User: Which surface does my minibinder cover on this ATP-dependent DNA ligase family profile domain-containing protein from the TACK group?

Target: MQSALKEGHEGLMAKSMTSNYSIGARGKKWFKIKPADKLDVVIIAADWGSGRRVGWLSNYHLAVRDGETGEFLVIGKTFKGLTDVEFESITKRLLEIKTRDGRYTVYVKPAIVAEVAYNEIQKSPRYKSGFALRFARISRFRDDKGPEDAVTLQRLQQLYEKQFENKARLKLEESK

Starting binder: SDLEAIKEIAFYIIFMAEEYLEDPIARSFFYRFKEILEQLQSGEVEVTEEFLEKFDKLFAKAMARIEKVDKQQ

The two are predicted to dock like this:
Amino acid sequence: MQSALKEGHEGLMAKSMTSNYSIGARGKKWFKIKPADKLDVVIIAADWGSGRRVGWLSNYHLAVRDGETGEFLVIGKTFKGLTDVEFESITKRLLEIKTRDGRYTVYVKPAIVAEVAYNEIQKSPRYKSGFALRFARISRFRDDKGPEDAVTLQRLQQLYEKQFENKARLKLEESK
Amino acid sequence: SDLEAIKEIAFYIIFMAEEYLEDPIARSFFYRFKEILEQLQSGEVEVTEEFLEKFDKLFAKAMARIEKVDKQQ
């Protein structure tokens, strides 16, 4: 389990993540003061909510499209960014396109596109995509888009690599 | 299967709780779900109905805390 987490460039929890977590925590504070990046993704599943969200689908499974195979690959899950009215509305939409039920999860046809804000793309051995979004939250639903308009895995990989160029530049500027 | 669904939930709690490690209760759930996931992957724990009932309650408590801490931000 610990070894399944990607050690990447200061990303997800590694087996010694607690010793490195201060970097992540400081990075979280740093991300709060800069504009977030955004991606168009497809929702391919959602989990049944609990507590005050009982009766609504939440923890939406966010996917990118593999440009080569056409497969939708999860790059994260989020419950963030929605009002209670939106939770109720999207729950109805997701149930209308349900393909199957799991114990905690409703799986759906890949049809609903969401614009998702995020702070960082990390390597992740947890997902077949190889990547996970950190601090993901739904900005809005893109009713004007279809699943073919979602970001591709290839594009996501390019954005991942570009993060290091931006981080290196910002760290140099901070050291001055 | 129930085993894979439980592993999925454990991974998610670990992933989300990591965003809130400054909160001692969320941090406690982070480590508890890591331990549960390790036990599930090793086969050390059997997925009985009793286990599922306890896991479902634990999952609900973890999500409630994470949502509460997120709201305070």

Advisor: Its first and third helices cover a patch of strands and loops rich in basic and aromatic residues. All structures and binding effects described here are computed, not measured.

User: What does Y12D in helix 1 do?

Advisor: It is predicted to improve binding and becomes the running best. Tyrosine hydrogen-bonds to target N59 and rests against target K77. Aspartate forms a salt bridge with that lysine as the pose shifts, which may outweigh its closeness to the target's acidic D47.

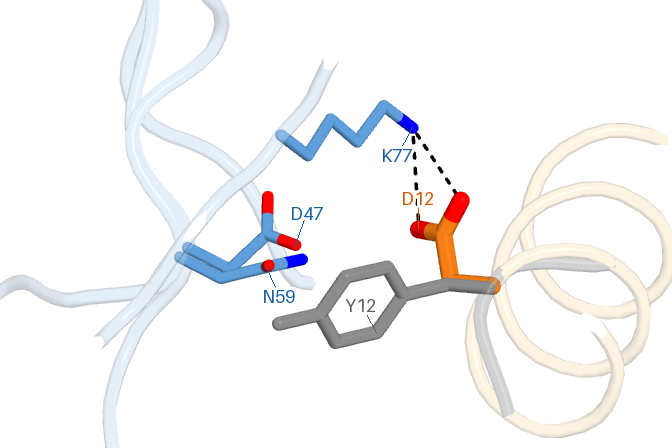
Y12D is shown with the old side chain gray, the new one orange and target D47, N59 and K77 blue. These views use one predicted model apiece and draw its polar contacts as dashes; the description keeps to bonds found in a majority of the models.

User: What about F55I with A60T in helix 3?

Advisor: This variant comes out far behind in the prediction. The original residues only graze target Y104 and S50, respectively, and the variant cannot be placed reliably. Two beta-branched side chains may strain the helix.

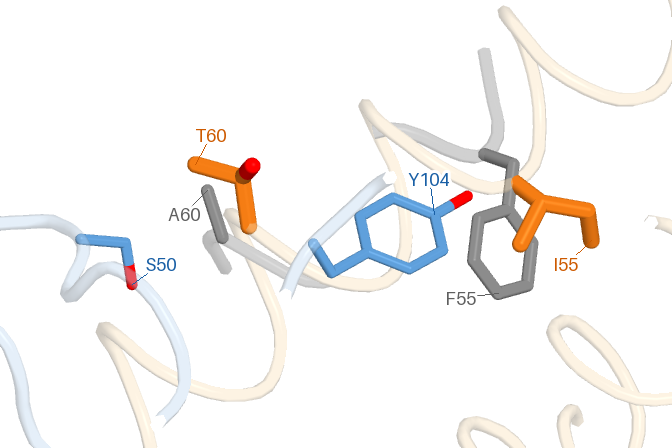
F55I and A60T appear with target S50 and Y104.

User: And E8Y in helix 1?

Advisor: Predicted affinity is lower. A salt bridge to target K77 gives way to a faint contact with target R126, and the binder shifts, suggesting that the negative charge matters.

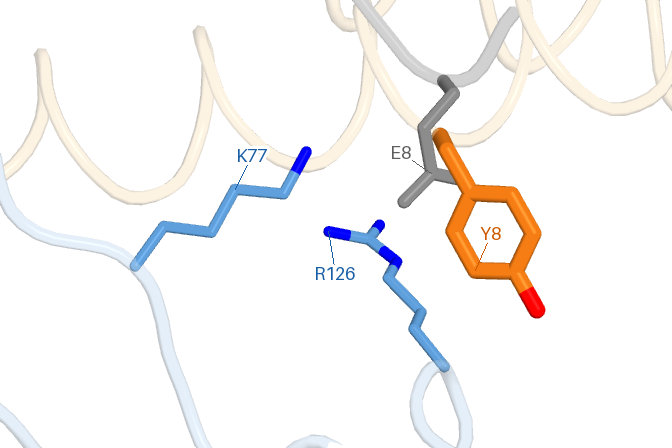
E8Y appears with target K77 and R126.

User: How does A60S fare?

Advisor: It is about level by the score, so alanine stays. Both small side chains just brush target S50.

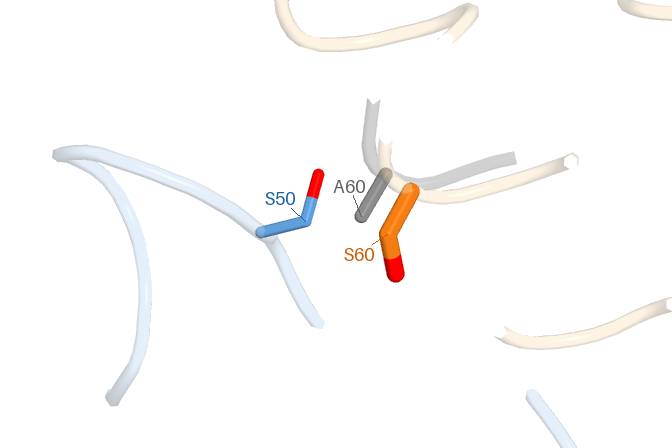
A60S appears with target S50.

User: What happens with I6V and F11R in helix 1?

Advisor: The pair is predicted to stabilize the complex and joins the running best. Valine has less contact with target Y104 than isoleucine, while arginine lies against target R126 as phenylalanine does. That target arginine gains a salt bridge from binder D12 and packing from binder F15, which may explain the benefit, though neither substitution can be credited alone.

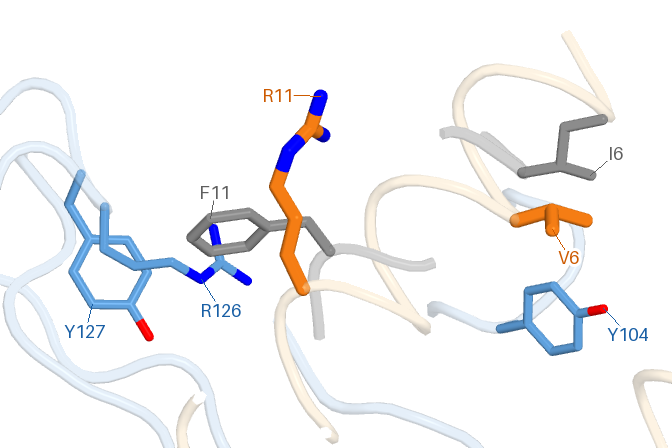
I6V and F11R appear with target Y104, R126 and Y127.

User: And L52E with D56W in helix 3?

Advisor: They are predicted to impair binding severely, and no dependable pose emerges. Binder L52 normally rests on target R103, while binder D56 pairs with that arginine and hydrogen-bonds to target Y104. Bulky, neutral tryptophan probably cannot replace these polar links, though either substitution could be responsible.

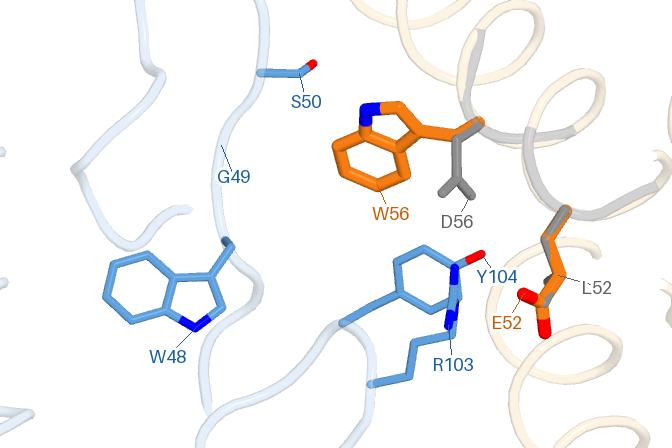
L52E and D56W are overlaid on the earlier pose, with target S50, R103 and Y104.

User: What does D12Q do?

Advisor: Predicted affinity is far lower, with the binder's placement uncertain. Neutral glutamine cannot form aspartate's salt bridges to target K77 and R126, a likely reason for the drop.

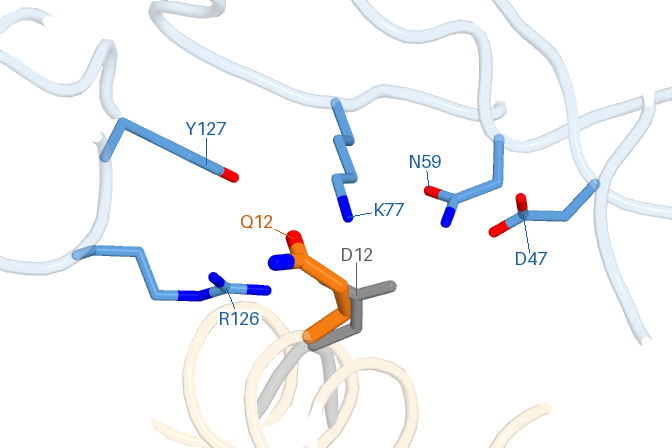
D12Q is overlaid on the earlier pose, with target D47, N59, K77 and R126.

User: How about L52F?

Advisor: Predicted binding is essentially unchanged, and leucine stays. Either hydrophobic side chain lies against target R103, so the ring seems to add little.

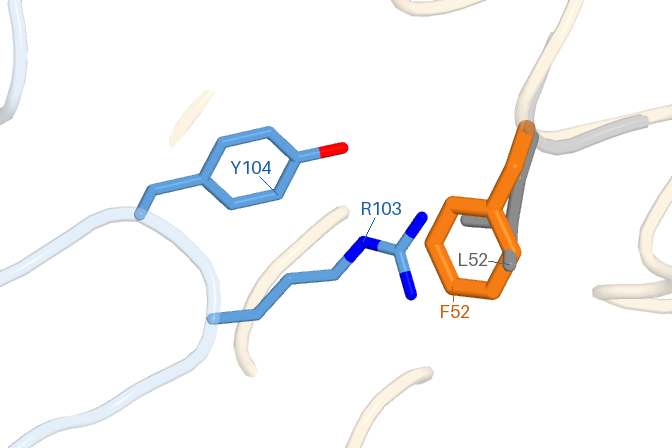
L52F appears with target R103 and Y104.

User: What if A5E in helix 1 accompanies F55S?

Advisor: The variant is inferior by the score. Glutamate keeps alanine's contact with target Y104, reaches target G102 and hydrogen-bonds to the backbone of target R103. Serine, however, loses phenylalanine's packing against target Y104. Removing that hydrophobic bulk may cost more than glutamate adds, but the effects are not separated.

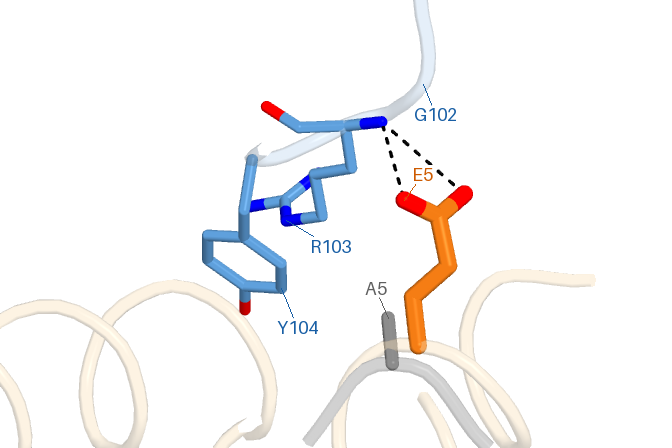
A5E appears with target G102, R103 and Y104.

User: And D2L, near the start of helix 1?

Advisor: It comes out behind in the prediction. Leucine sits against target R103, which aspartate only grazes, but binder A5 and F59 lose contact with target Y104. An acid may suit this basic neighborhood better.

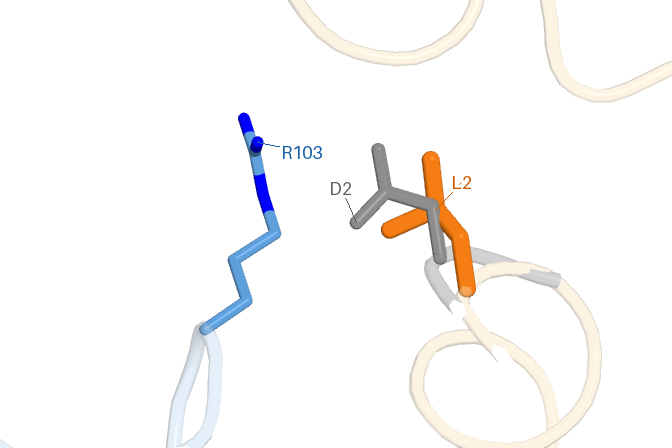
D2L appears with target R103.

User: What is the effect of E8R?

Advisor: It is predicted to destabilize the complex greatly. Glutamate bridges target K77 and R126. Arginine instead pairs with target D47 and hydrogen-bonds to target T105, but brings positive charge close to that lysine. The new bonds apparently cannot offset the repulsion and lost bridges.

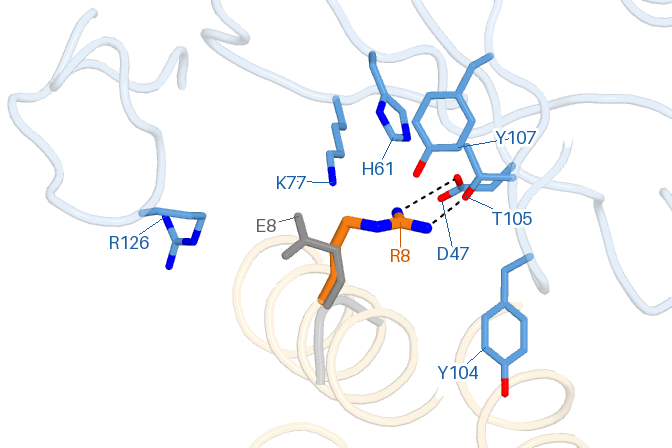
E8R appears with target D47, K77, T105 and R126.

User: And E19D, at the end of helix 1?

Advisor: It roughly ties in the prediction, so glutamate stays. The shorter acid trades a salt bridge with target K80 for one with target R134, and still touches target F135 without the backbone hydrogen bond. The new pairing may compensate.

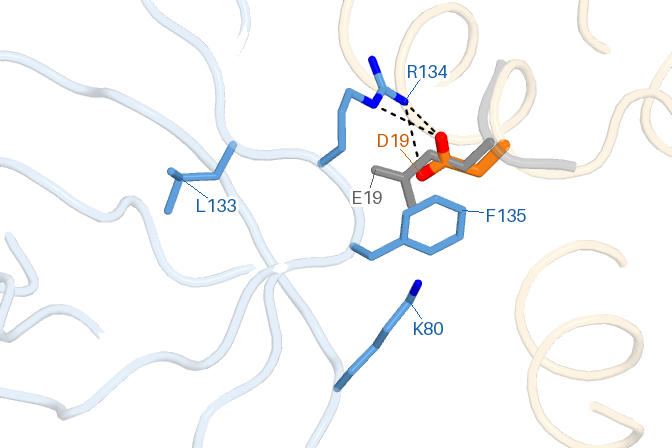
E19D appears with target K80, R134 and F135.

User: How does F59P in helix 3 fare?

Advisor: It is far inferior by the score. Phenylalanine's contact with target Y104 disappears, and binder E8 and R11 disengage from target R126. Proline probably distorts the helix, with effects across the interface.

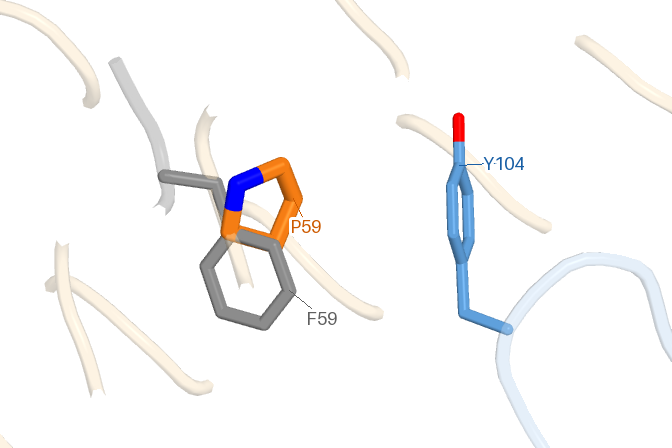
F59P appears with target Y104.

User: What about D12V together with D70T, late in helix 3?

Advisor: Predicted affinity is much lower, and there is no reliable pose. Binder D12 pairs with target K77 and R126, and binder D70 with target K80. Neutral replacements cannot keep those salt bridges, although each one's share of the loss is unknown.

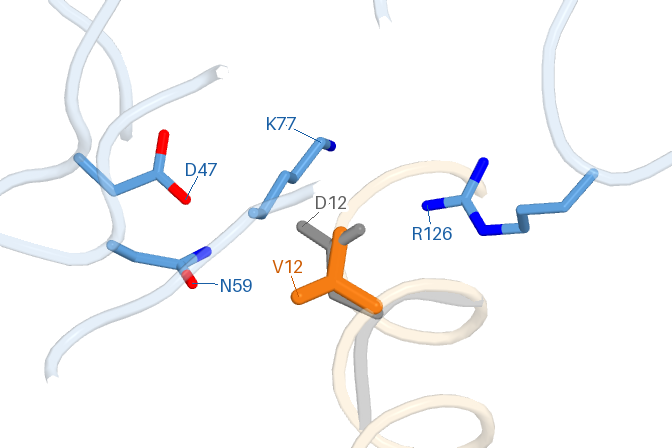
D12V is overlaid on the earlier pose, with target D47, K77 and R126.

User: And L52Y with A60R?

Advisor: This variant falls far behind in the prediction. Tyrosine keeps leucine's contact with target R103, while arginine loses alanine's light touch on target S50 and finds no stable partner. The pose shifts, separating binder A5 from target Y104 and binder F15 from target R126. The contacts do not reveal which substitution drives this.

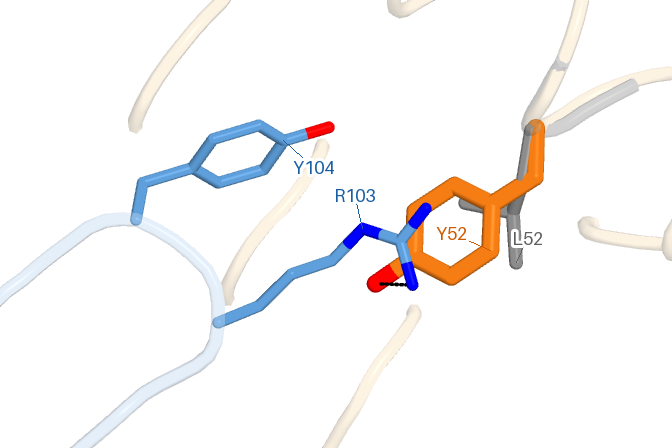
L52Y appears with target R103 and Y104, with the old binder overlaid on the new pose.

User: What does I9H in helix 1 do?

Advisor: It is predicted to improve binding greatly and becomes the running best. Histidine retains isoleucine's contact with target Y104 and also reaches target D47, so a polar ring plausibly suits this spot between an aromatic and an acid. Binder D2 gains a salt bridge to target R103, and binder V6 settles against target Y104 as binder F55 and F59 leave it.

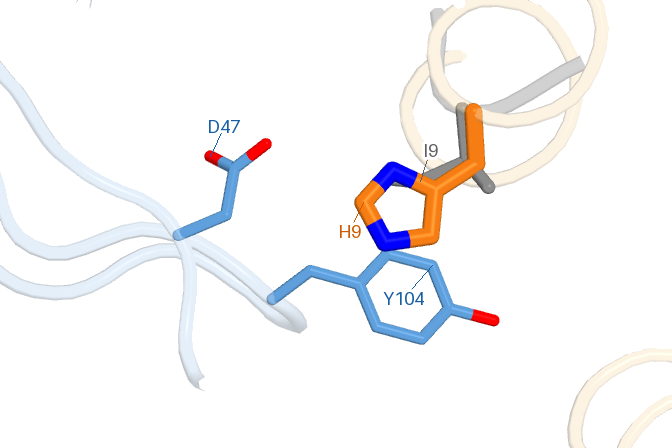
I9H appears with target D47 and Y104.

User: How about M16L with E19L in helix 1?

Advisor: The pair is predicted to destabilize the complex sharply. The leucines preserve packing, at position 16 with target F79 and at 19 with target R134 and F135. Gone are glutamate's salt bridges to target K80 and R134 and its hydrogen bond to the backbone of target F135. The pose shifts, and binder F15 loses target R134. The missing acid is a plausible cause, but M16L may contribute.

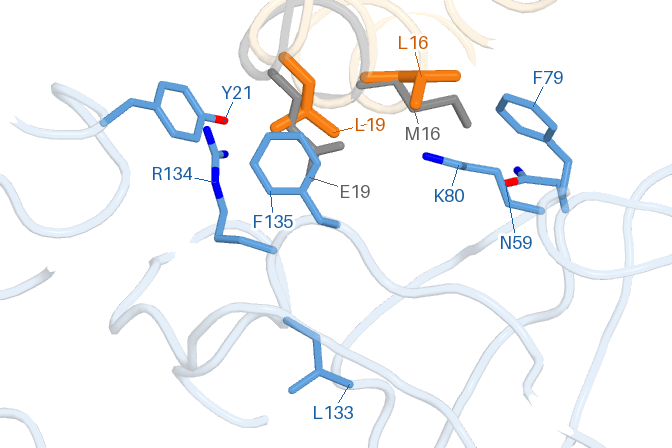
M16L and E19L appear with target F79, K80, R134 and F135.

User: Which design ranks highest overall?

Advisor: The variant carrying I6V, I9H, F11R and Y12D, which is far superior to the start by the score and has a confidently predicted interface.

Its sequence: SDLEAVKEHARDIIFMAEEYLEDPIARSFFYRFKEILEQLQSGEVEVTEEFLEKFDKLFAKAMARIEKVDKQQ

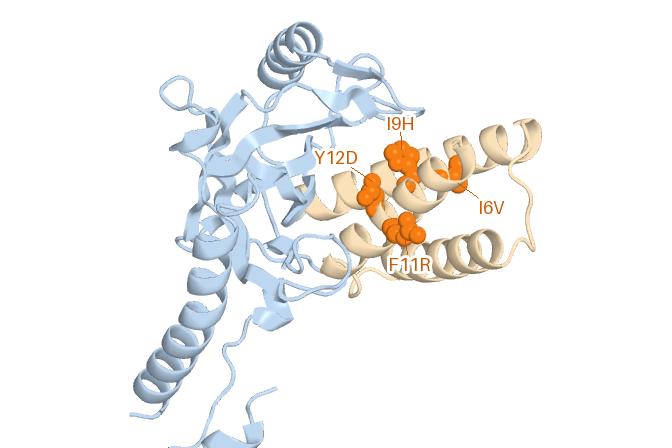
The final complex is shown with the target pale blue, the binder pale orange and the substituted side chains as orange spheres.

User: What does this target want from a binder?

Advisor: The predictions favor acids at binder positions 8 and 12, facing target K77 and R126, and histidine at 9, between target D47 and Y104. Binder V6 and R11 are favored as a pair. Either acid serves at 19, leucine or phenylalanine at 52, and alanine or serine at 60.

The modelled interface also rests on binder F15 against target R134, binder D56 against target R103 and Y104, and hydrophobic binder M16, M63 and I66 around target F79. Binder E67 and D70 pair with target R53 and K80, respectively. None of these binder positions is varied alone.

The predictions argue against removing the acids at 2, 8 or 12 and against proline at 59. Less directly, paired substitutions caution against losing the acids at 19, 56 and 70 or the ring at 55, and against larger side chains at 60.